Client: What is the starting design, and how does it sit?

Consultant: It is an antibody Fv against bacterial large ribosomal subunit protein uL24. All structures and binding effects here are computed, not measured.

The target: MKKIKIKKDDQVLVIAGKDKGKKGNVIRVITSKNQAVVEGVNISTRHIKARPGVSQTGIVKGESPIHISNLLLVDPETGKSGRAYKKKLEDGSKVRMVKSGRR

The starting Fv, numbered sequentially along each chain: VH: QVHLEESGGGLVKPGGSLRLSCVASGFTFSKSDMSWIRQAPGKGLEWLSYIFYSGYMISNADSMKGRFTISRDNARSSLYLQVHSLRVEDTAVYYCARLEEKGDYDNLYIDHWGQGTLVTVSS VL: QSALTQPPSASGTPGQRVTISCSGSSSNIGGSYVHWYQQLPGTAPKLLIYSNNKRPSGVPDRFSGSRSGTSASLAISGLRSEDEADYYCAAIDISLDALVFGTGTKVTVL

Computed backbone of the complex, before any changes:
Amino acid sequence: MKKIKIKKDDQVLVIAGKDKGKKGNVIRVITSKNQAVVEGVNISTRHIKARPGVSQTGIVKGESPIHISNLLLVDPETGKSGRAYKKKLEDGSKVRMVKSGRR
Amino acid sequence: QVHLEESGGGLVKPGGSLRLSCVASGFTFSKSDMSWIRQAPGKGLEWLSYIFYSGYMISNADSMKGRFTISRDNARSSLYLQVHSLRVEDTAVYYCARLEEKGDYDNLYIDHWGQGTLVTVSS
Amino acid sequence: QSALTQPPSASGTPGQRVTISCSGSSSNIGGSYVHWYQQLPGTAPKLLIYSNNKRPSGVPDRFSGSRSGTSASLAISGLRSEDEADYYCAAIDISLDALVFGTGTKVTVL
């Protein structure tokens, strides 16, 4: 199983594509596909045609998954974005940190 | 308290259609992914479909392709399964289920089941 | 659609340990998490074990789960008559984008 440094409830910055520059909170991750669903990011629209028995018709909108390579973690303390890493503290516990890159 | 109540089952002839409903209470329905599962008499559990909280993302078992349609109405806290072209093999108890993922979609499981609604397909 | 393979039955006397295997592939058990459901006679299933080895509140600690490679196991220690039920494993299959159940195991208390 692949490791993803981005977790539910992280704030992330989109660094590529149509939503470049947006920040949003991670709703969930899809570790097997290296994807995440981010609030307000990659909104897709589907027109559901009326058919017998279909209870929801018209326009349905929702966040579609985005590949994590398009995302940088935003440090909630500093507001800086970058890659996540774990730092081992003196008491043996681990804290997730953000390694500032160019952003 | 989480509650899921299915309805809409009953006796139907082969080739017929039914609309199954599930009314949810005791939680924020619009933030939960949902699923339908069925169980034929004396048989095991068979997953049919799941639908994301927003209603946009849907996954269906290949065996029900084109015959069963999952949908949701978040304003009414309701989940639906439209079943068409019913066969005798579709005779089963149909369960509404709430899904939980603990922060990772690959860790998806059912944390609450409804009581089920029986669909009987018989000539 | 693939199913996870379980033995059709298992049995034991009160107090014994019973294990139930669940076999899958790299696309399901090998790549995701395994969950277990208990179905008492005449009732809907309920969650027994989630995320390989975690127990929800109210499930006794005599129930335990494990995962290794493409297989999983449920163990019932100190078997009791109320444990007589059907047991199902489940996992996401990442190549099918599907939730997959095991074939089910009927546990009988002798």

VH dominates the interface. Its CDR-H3 runs along target residues 29 to 32, hydrogen bonding to their backbone, while VH Asp33 forms a salt bridge with target Arg28. In CDR-H2, Tyr56 lies across two target strands, and the VH framework meets the loop from target Arg51 to Ser55. VL contributes Ile94, against target Ser32.

Client: What does VH p.Gly103Asp do?

Consultant: It is expected to hurt. In the starting design, this CDR-H3 glycine makes a backbone hydrogen bond with target Val29. With aspartate, no reliable binding arrangement emerges, perhaps because a side chain crowds that close approach. The starting design remains the template, the best so far and the base for further changes.

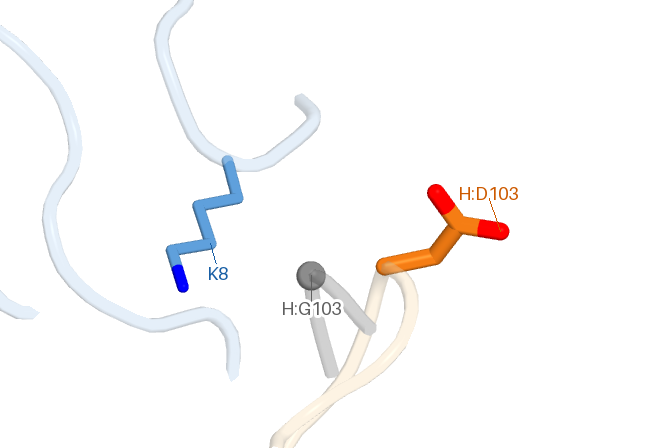
VH p.Gly103Asp near target Lys8, with the old side chain gray, the new one orange and target residues blue. The close-ups each come from a single predicted structure, whose polar contacts are dashed; a bond that most other predictions lack is treated as absent in the text.

Client: And VH p.Tyr56Phe/p.Lys102Gly with VL p.Ala98Val?

Consultant: That is computed to be favorable, and becomes the template. VH Phe56 keeps tyrosine's backbone hydrogen bond to target Arg46 and its packing on Ser44, Thr45, Arg46 and Gly62, adding Val60 and Lys61. A ring without the hydroxyl may settle better on these strands. The other two positions make no lasting target contact before or after, though VL Asp97 gains a salt bridge to target Lys33. The credit cannot be divided among the changes.

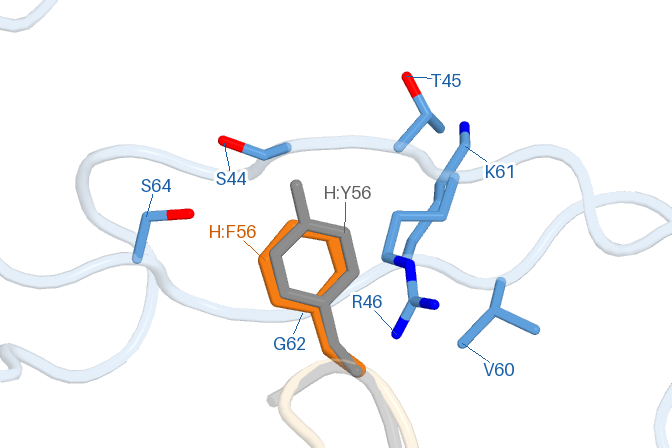
VH p.Tyr56Phe with target Ser44 to Arg46 and Val60 to Gly62.

Client: How about VH p.Asp33Pro/p.Tyr53Ile?

Consultant: The pair is expected to hurt badly. Proline cannot replace VH Asp33's salt bridge to target Arg28. Isoleucine lacks both the ring that VH Tyr53 lays on target Ile27 and Arg28 and the hydroxyl that bonds to Glu63. Either loss could explain why the Fv finds no dependable position.

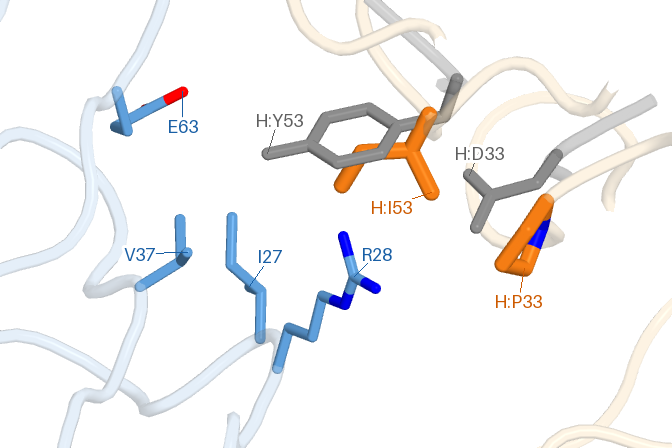
VH p.Asp33Pro/p.Tyr53Ile with target Ile27, Arg28 and Glu63.

Client: What of VH p.Met57Asp with VL p.Asp97Gln?

Consultant: This is computed to be strongly unfavorable, with no clear placement on the target. VH Met57 only grazes target Pro65, but aspartate brings a charge to that nonpolar ring. Neutral glutamine also gives up VL Asp97's salt bridge to target Lys33.

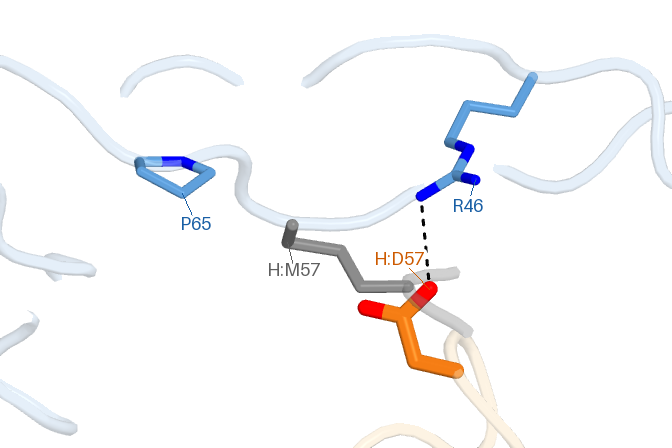
VH p.Met57Asp with target Arg46 and Pro65.

Client: Does VH p.Gly103Asp behave differently on this template?

Consultant: Here it is expected to hurt severely. The glycine still bonds to the backbone of target Val29, and aspartate again leaves the complex poorly defined.

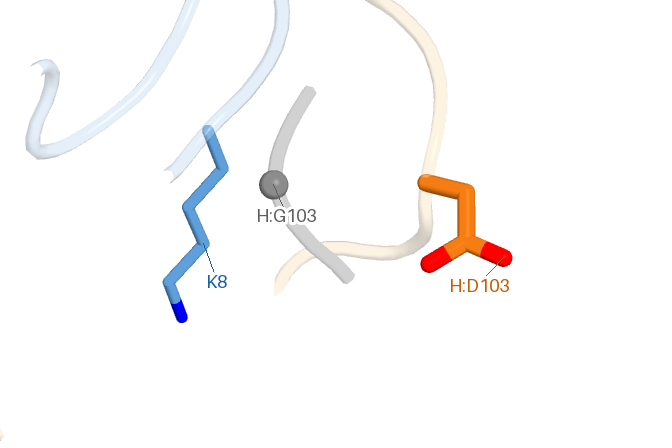
VH p.Gly103Asp near target Lys8, laid onto the earlier design's pose.

Client: And VH p.Gly103Ala?

Consultant: Alanine too is computed to be very unfavorable. The backbone hydrogen bond to target Val29 gives way to a glancing touch. VH Glu101 gains a salt bridge to target Arg28 and VH Asp104 packs against Thr31, without compensating. Since a mere methyl group suffices, the likely problem is space or backbone shape rather than charge.

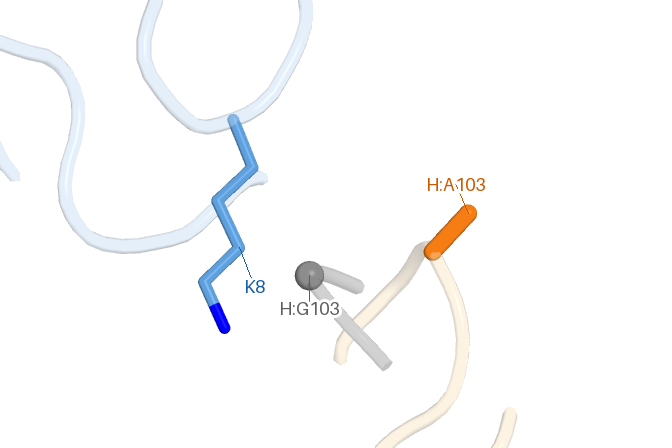
VH p.Gly103Ala near target Lys8.

Client: What happens with VH p.Asp104Glu/p.Asp106Arg?

Consultant: The design is expected to hurt considerably, and has no credible binding geometry. The template's short aspartates hydrogen bond to target Thr31 and Ser32, respectively, including their backbone. Longer side chains may overshoot, and arginine adds positive charge near target Lys33.

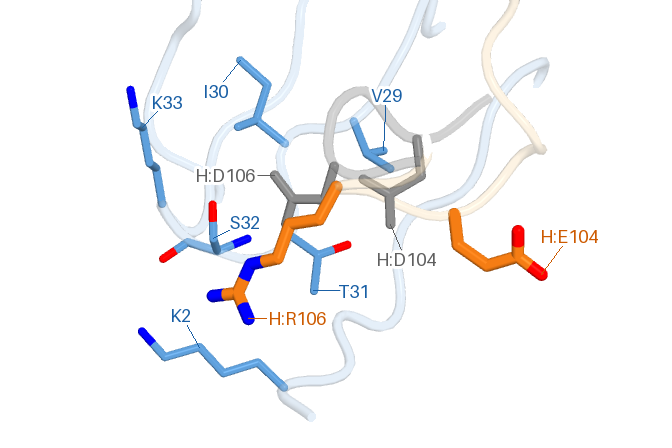
VH p.Asp104Glu/p.Asp106Arg with target Val29 to Lys33, laid onto the earlier design's pose.

Client: How does VH p.Phe56Tyr/p.Asp104Gln/p.Asp106Ser fare?

Consultant: It is computed to be highly unfavorable, and its position is uncertain. Tyrosine already fits VH 56 in the starting design, so suspicion falls more on CDR-H3. Glutamine may be too long, and serine too short, to reproduce the aspartates' bonds to target Thr31 and Ser32.

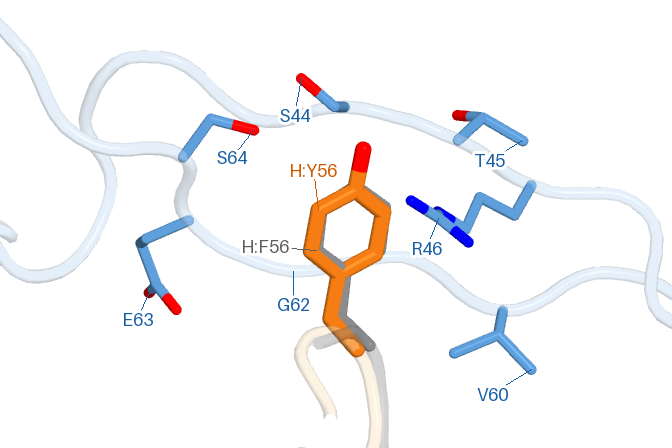
VH p.Phe56Tyr with target Ser44 to Arg46, Val60 and Gly62.

Client: What about VH p.Asp33Leu/p.Phe56Ile/p.Tyr105Phe?

Consultant: Together they are expected to hurt greatly, leaving no convincing complex. Leucine cannot pair with target Arg28, isoleucine replaces the flat ring spanning the two target strands, and VH 105, which rests on target Ile30, loses its hydroxyl. Any of these could contribute.

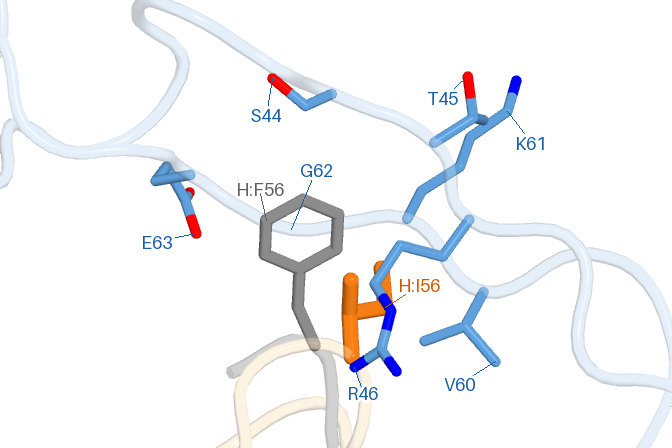
VH p.Phe56Ile with target Ser44 to Arg46 and Val60 to Glu63, laid onto the earlier design's pose.

Client: And VH p.Ser54Thr?

Consultant: This change is expected to help, and joins the template. Serine brushes target Val60 to Gly62, whereas threonine has no persistent contact, so the benefit seems indirect. VH Phe52 and Tyr105 now pack against target Arg28, and VH Glu101 forms a salt bridge to it. VH Tyr53 loses its contacts with target Arg28 and Glu63, and VH Phe56 leaves Thr45. The added methyl may shift CDR-H2 so that the arginine is better enclosed.

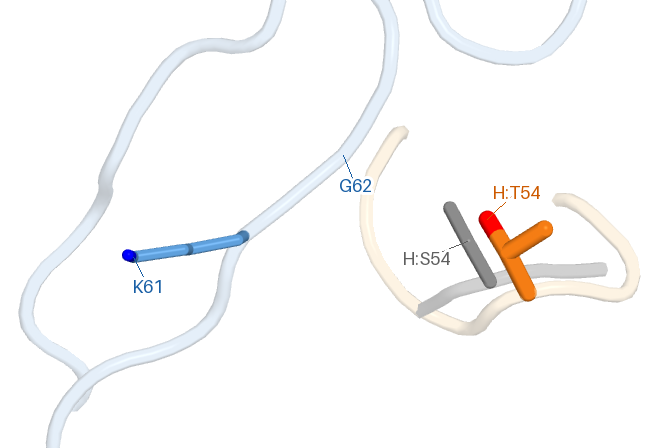
VH p.Ser54Thr with target Lys61 and Gly62.

Client: What follows from VL p.Tyr33Phe/p.Ile94Lys?

Consultant: That pair is computed to be markedly unfavorable. VL 33 has no stable target contact with either ring, and lysine at VL 94 lies against target Ser32 as isoleucine does. VH Glu101, however, loses its salt bridge to target Arg28. Lysine may suit this basic target poorly, but the local contacts do not explain the drop.

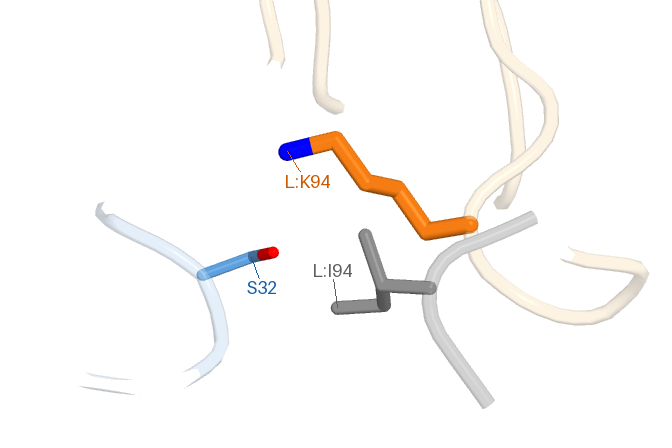
VL p.Ile94Lys with target Ser32.

Client: And VH p.Gly103Asp with VH Thr54 present?

Consultant: Once more it is expected to hurt badly, with no settled placement. The glycine here only skims target Lys8 and Val29, so its value probably goes beyond one hydrogen bond. The nearby lysine does not make an acid welcome.

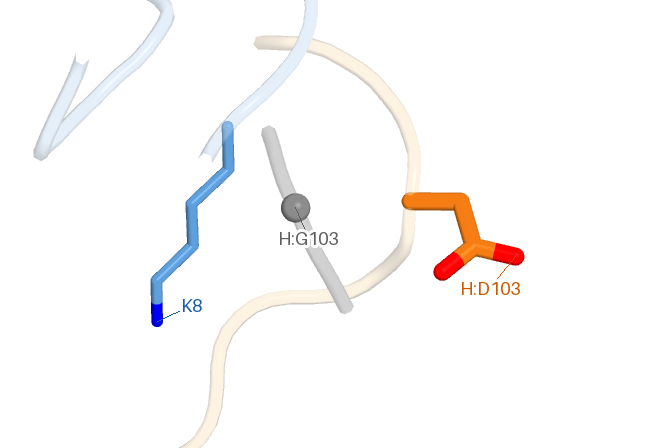
VH p.Gly103Asp near target Lys8, laid onto the earlier design's pose.

Client: How about VH p.Phe52Leu/p.Glu101Gln/p.Gly103Glu?

Consultant: The combination is computed to be strongly unfavorable, and yields no trustworthy arrangement. It removes both the VH Phe52 ring and the VH Glu101 charge from target Arg28. Yet replacing the glycine could account for the result alone, so this says little about the other two.

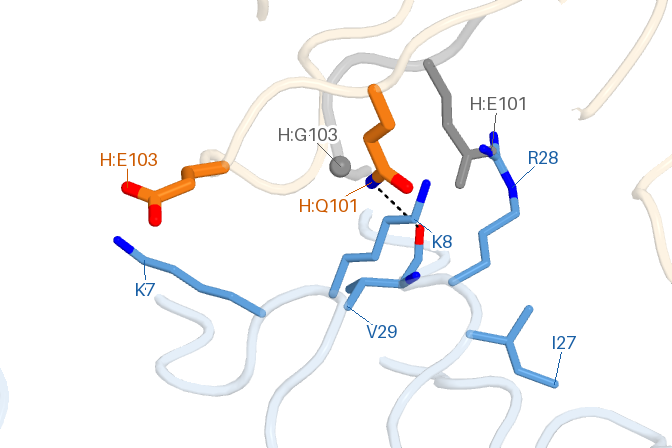
VH p.Glu101Gln/p.Gly103Glu with target Lys7, Lys8 and Ile27 to Val29.

Client: What does VH p.Asp33Glu/p.Asp104Asn with VL p.Gly31Leu give?

Consultant: A design expected to hurt sharply, without a well-defined complex. Glutamate keeps the charge facing target Arg28 but lengthens its reach. Asparagine neutralizes the partner of target Thr31, and leucine adds bulk where VL Gly31 just meets target Ser32. The culprit is unclear.

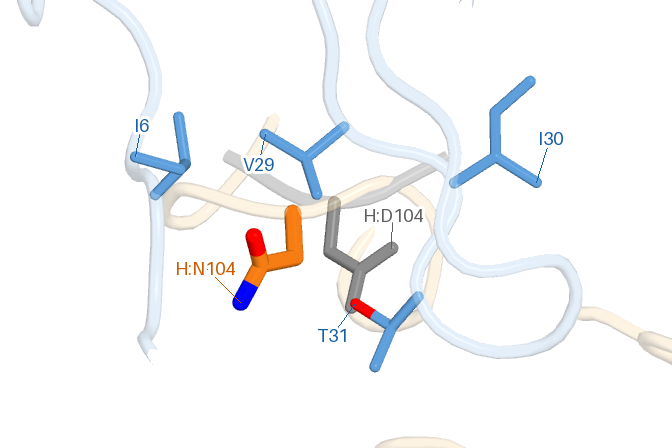
VH p.Asp104Asn with target Ile6 and Val29 to Thr31.

Client: And VH p.Asp104Asn/p.Tyr105Phe?

Consultant: These changes are computed to be very unfavorable. VH Asn104 keeps the hydrogen bonds to target Thr31, and VH Phe105 keeps the backbone bond to Val29, but the ring no longer packs against target Arg28 and Ile30. That lost packing or the missing negative charge may be responsible.

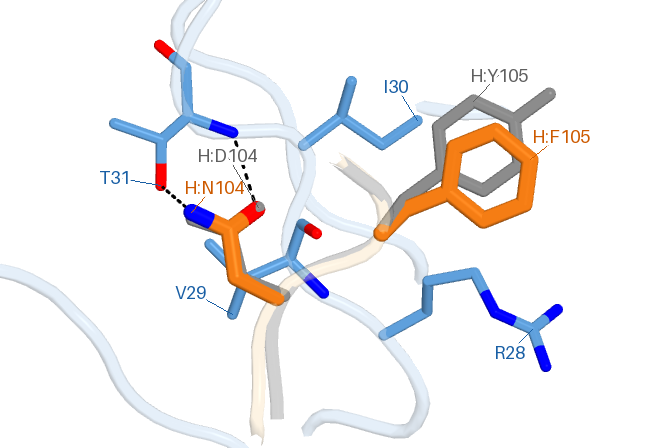
VH p.Asp104Asn/p.Tyr105Phe with target Arg28 to Thr31.

Client: What about VH p.Phe56Tyr/p.Met57Glu?

Consultant: They are expected to hurt a great deal, and the Fv has no clear position. VH Phe56 spans the target strands, and VH Met57 rests on target Pro65. Since tyrosine is tolerated in the starting design, an acid beside the proline is the likelier cause, echoing the design with aspartate there.

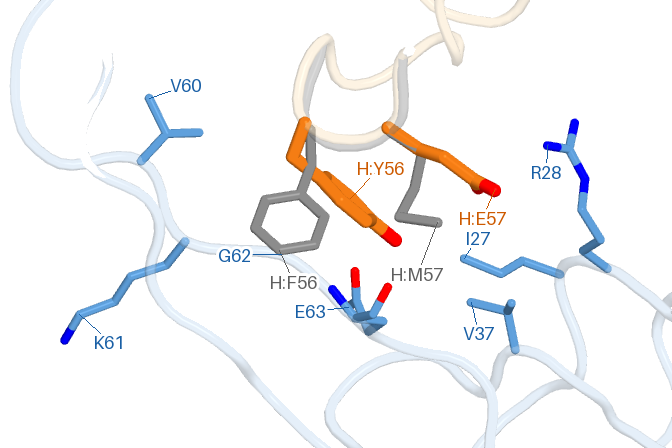
VH p.Phe56Tyr/p.Met57Glu with target Ile27, Arg28 and Val60 to Glu63, laid onto the earlier design's pose.

Client: And VH p.Asp106Asn with VL p.Ile94Tyr?

Consultant: This pair is computed to be favorable, and is carried forward. Asparagine, about aspartate's size, keeps the bonds to target Ser32 and adds one to Thr31's backbone. VL Tyr94 still packs against target Ser32 and gains a backbone hydrogen bond to Lys33. VH Gly103 regains its bond to target Val29, and VH Asp104 packs there again, although VH Tyr105 leaves Arg28. Both changes may contribute.

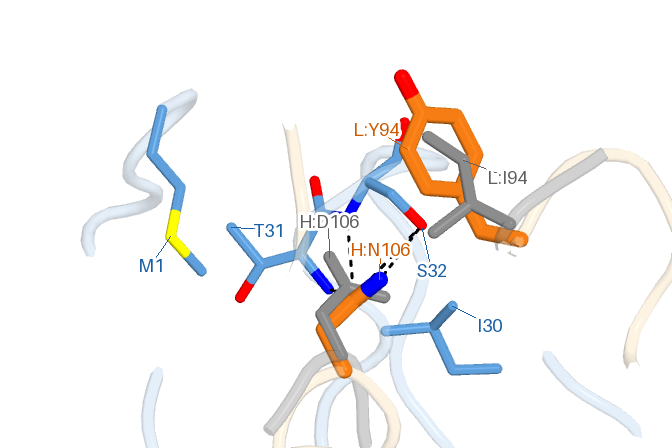
VH p.Asp106Asn and VL p.Ile94Tyr with target Met1 and Ile30 to Ser32.

Client: Which design is best overall?

Consultant: That one, carrying VH p.Ser54Thr/p.Tyr56Phe/p.Lys102Gly/p.Asp106Asn and VL p.Ile94Tyr/p.Ala98Val. It is predicted to be far better than the start, though its modelled interface is only moderately certain.

Its sequence: VH: QVHLEESGGGLVKPGGSLRLSCVASGFTFSKSDMSWIRQAPGKGLEWLSYIFYTGFMISNADSMKGRFTISRDNARSSLYLQVHSLRVEDTAVYYCARLEEGGDYNNLYIDHWGQGTLVTVSS VL: QSALTQPPSASGTPGQRVTISCSGSSSNIGGSYVHWYQQLPGTAPKLLIYSNNKRPSGVPDRFSGSRSGTSASLAISGLRSEDEADYYCAAIDYSLDVLVFGTGTKVTVL

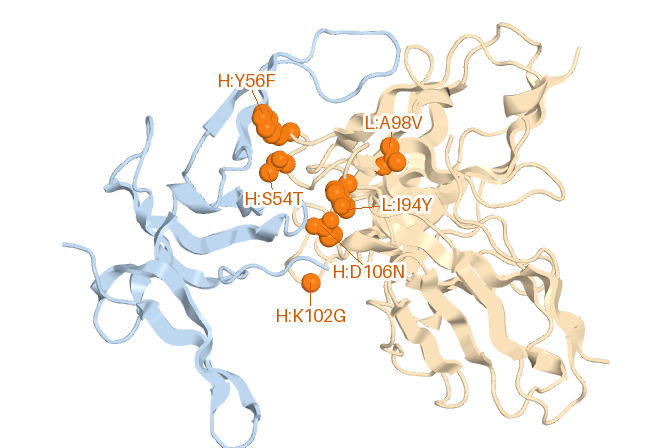
The final complex, with the target pale blue, the binder pale orange and side chains that differ from the start as orange spheres.

Client: So what does this target want from a binder?

Consultant: The predictions favor a close fit along target Arg28 to Lys33. Arg28 takes two acids and a ring: VH Asp33, Glu101 and Phe52. Along Val29 to Ser32, they favor glycine at VH 103, aspartate at 104, tyrosine at 105 and a short hydrogen-bonding side chain, such as asparagine, at 106. VL Tyr94 and Asp97 serve target Ser32 and Lys33. VH Phe56 covers the strands around target Arg46 and Gly62, with threonine at VH 54 helping indirectly.

The clearest thing to avoid is a side chain at VH 103. On weaker evidence, from combined changes, the predictions also disfavor longer side chains at VH 104 and 106, acids at VH 57, lysine at VL 94 and disturbing the partners of target Arg28.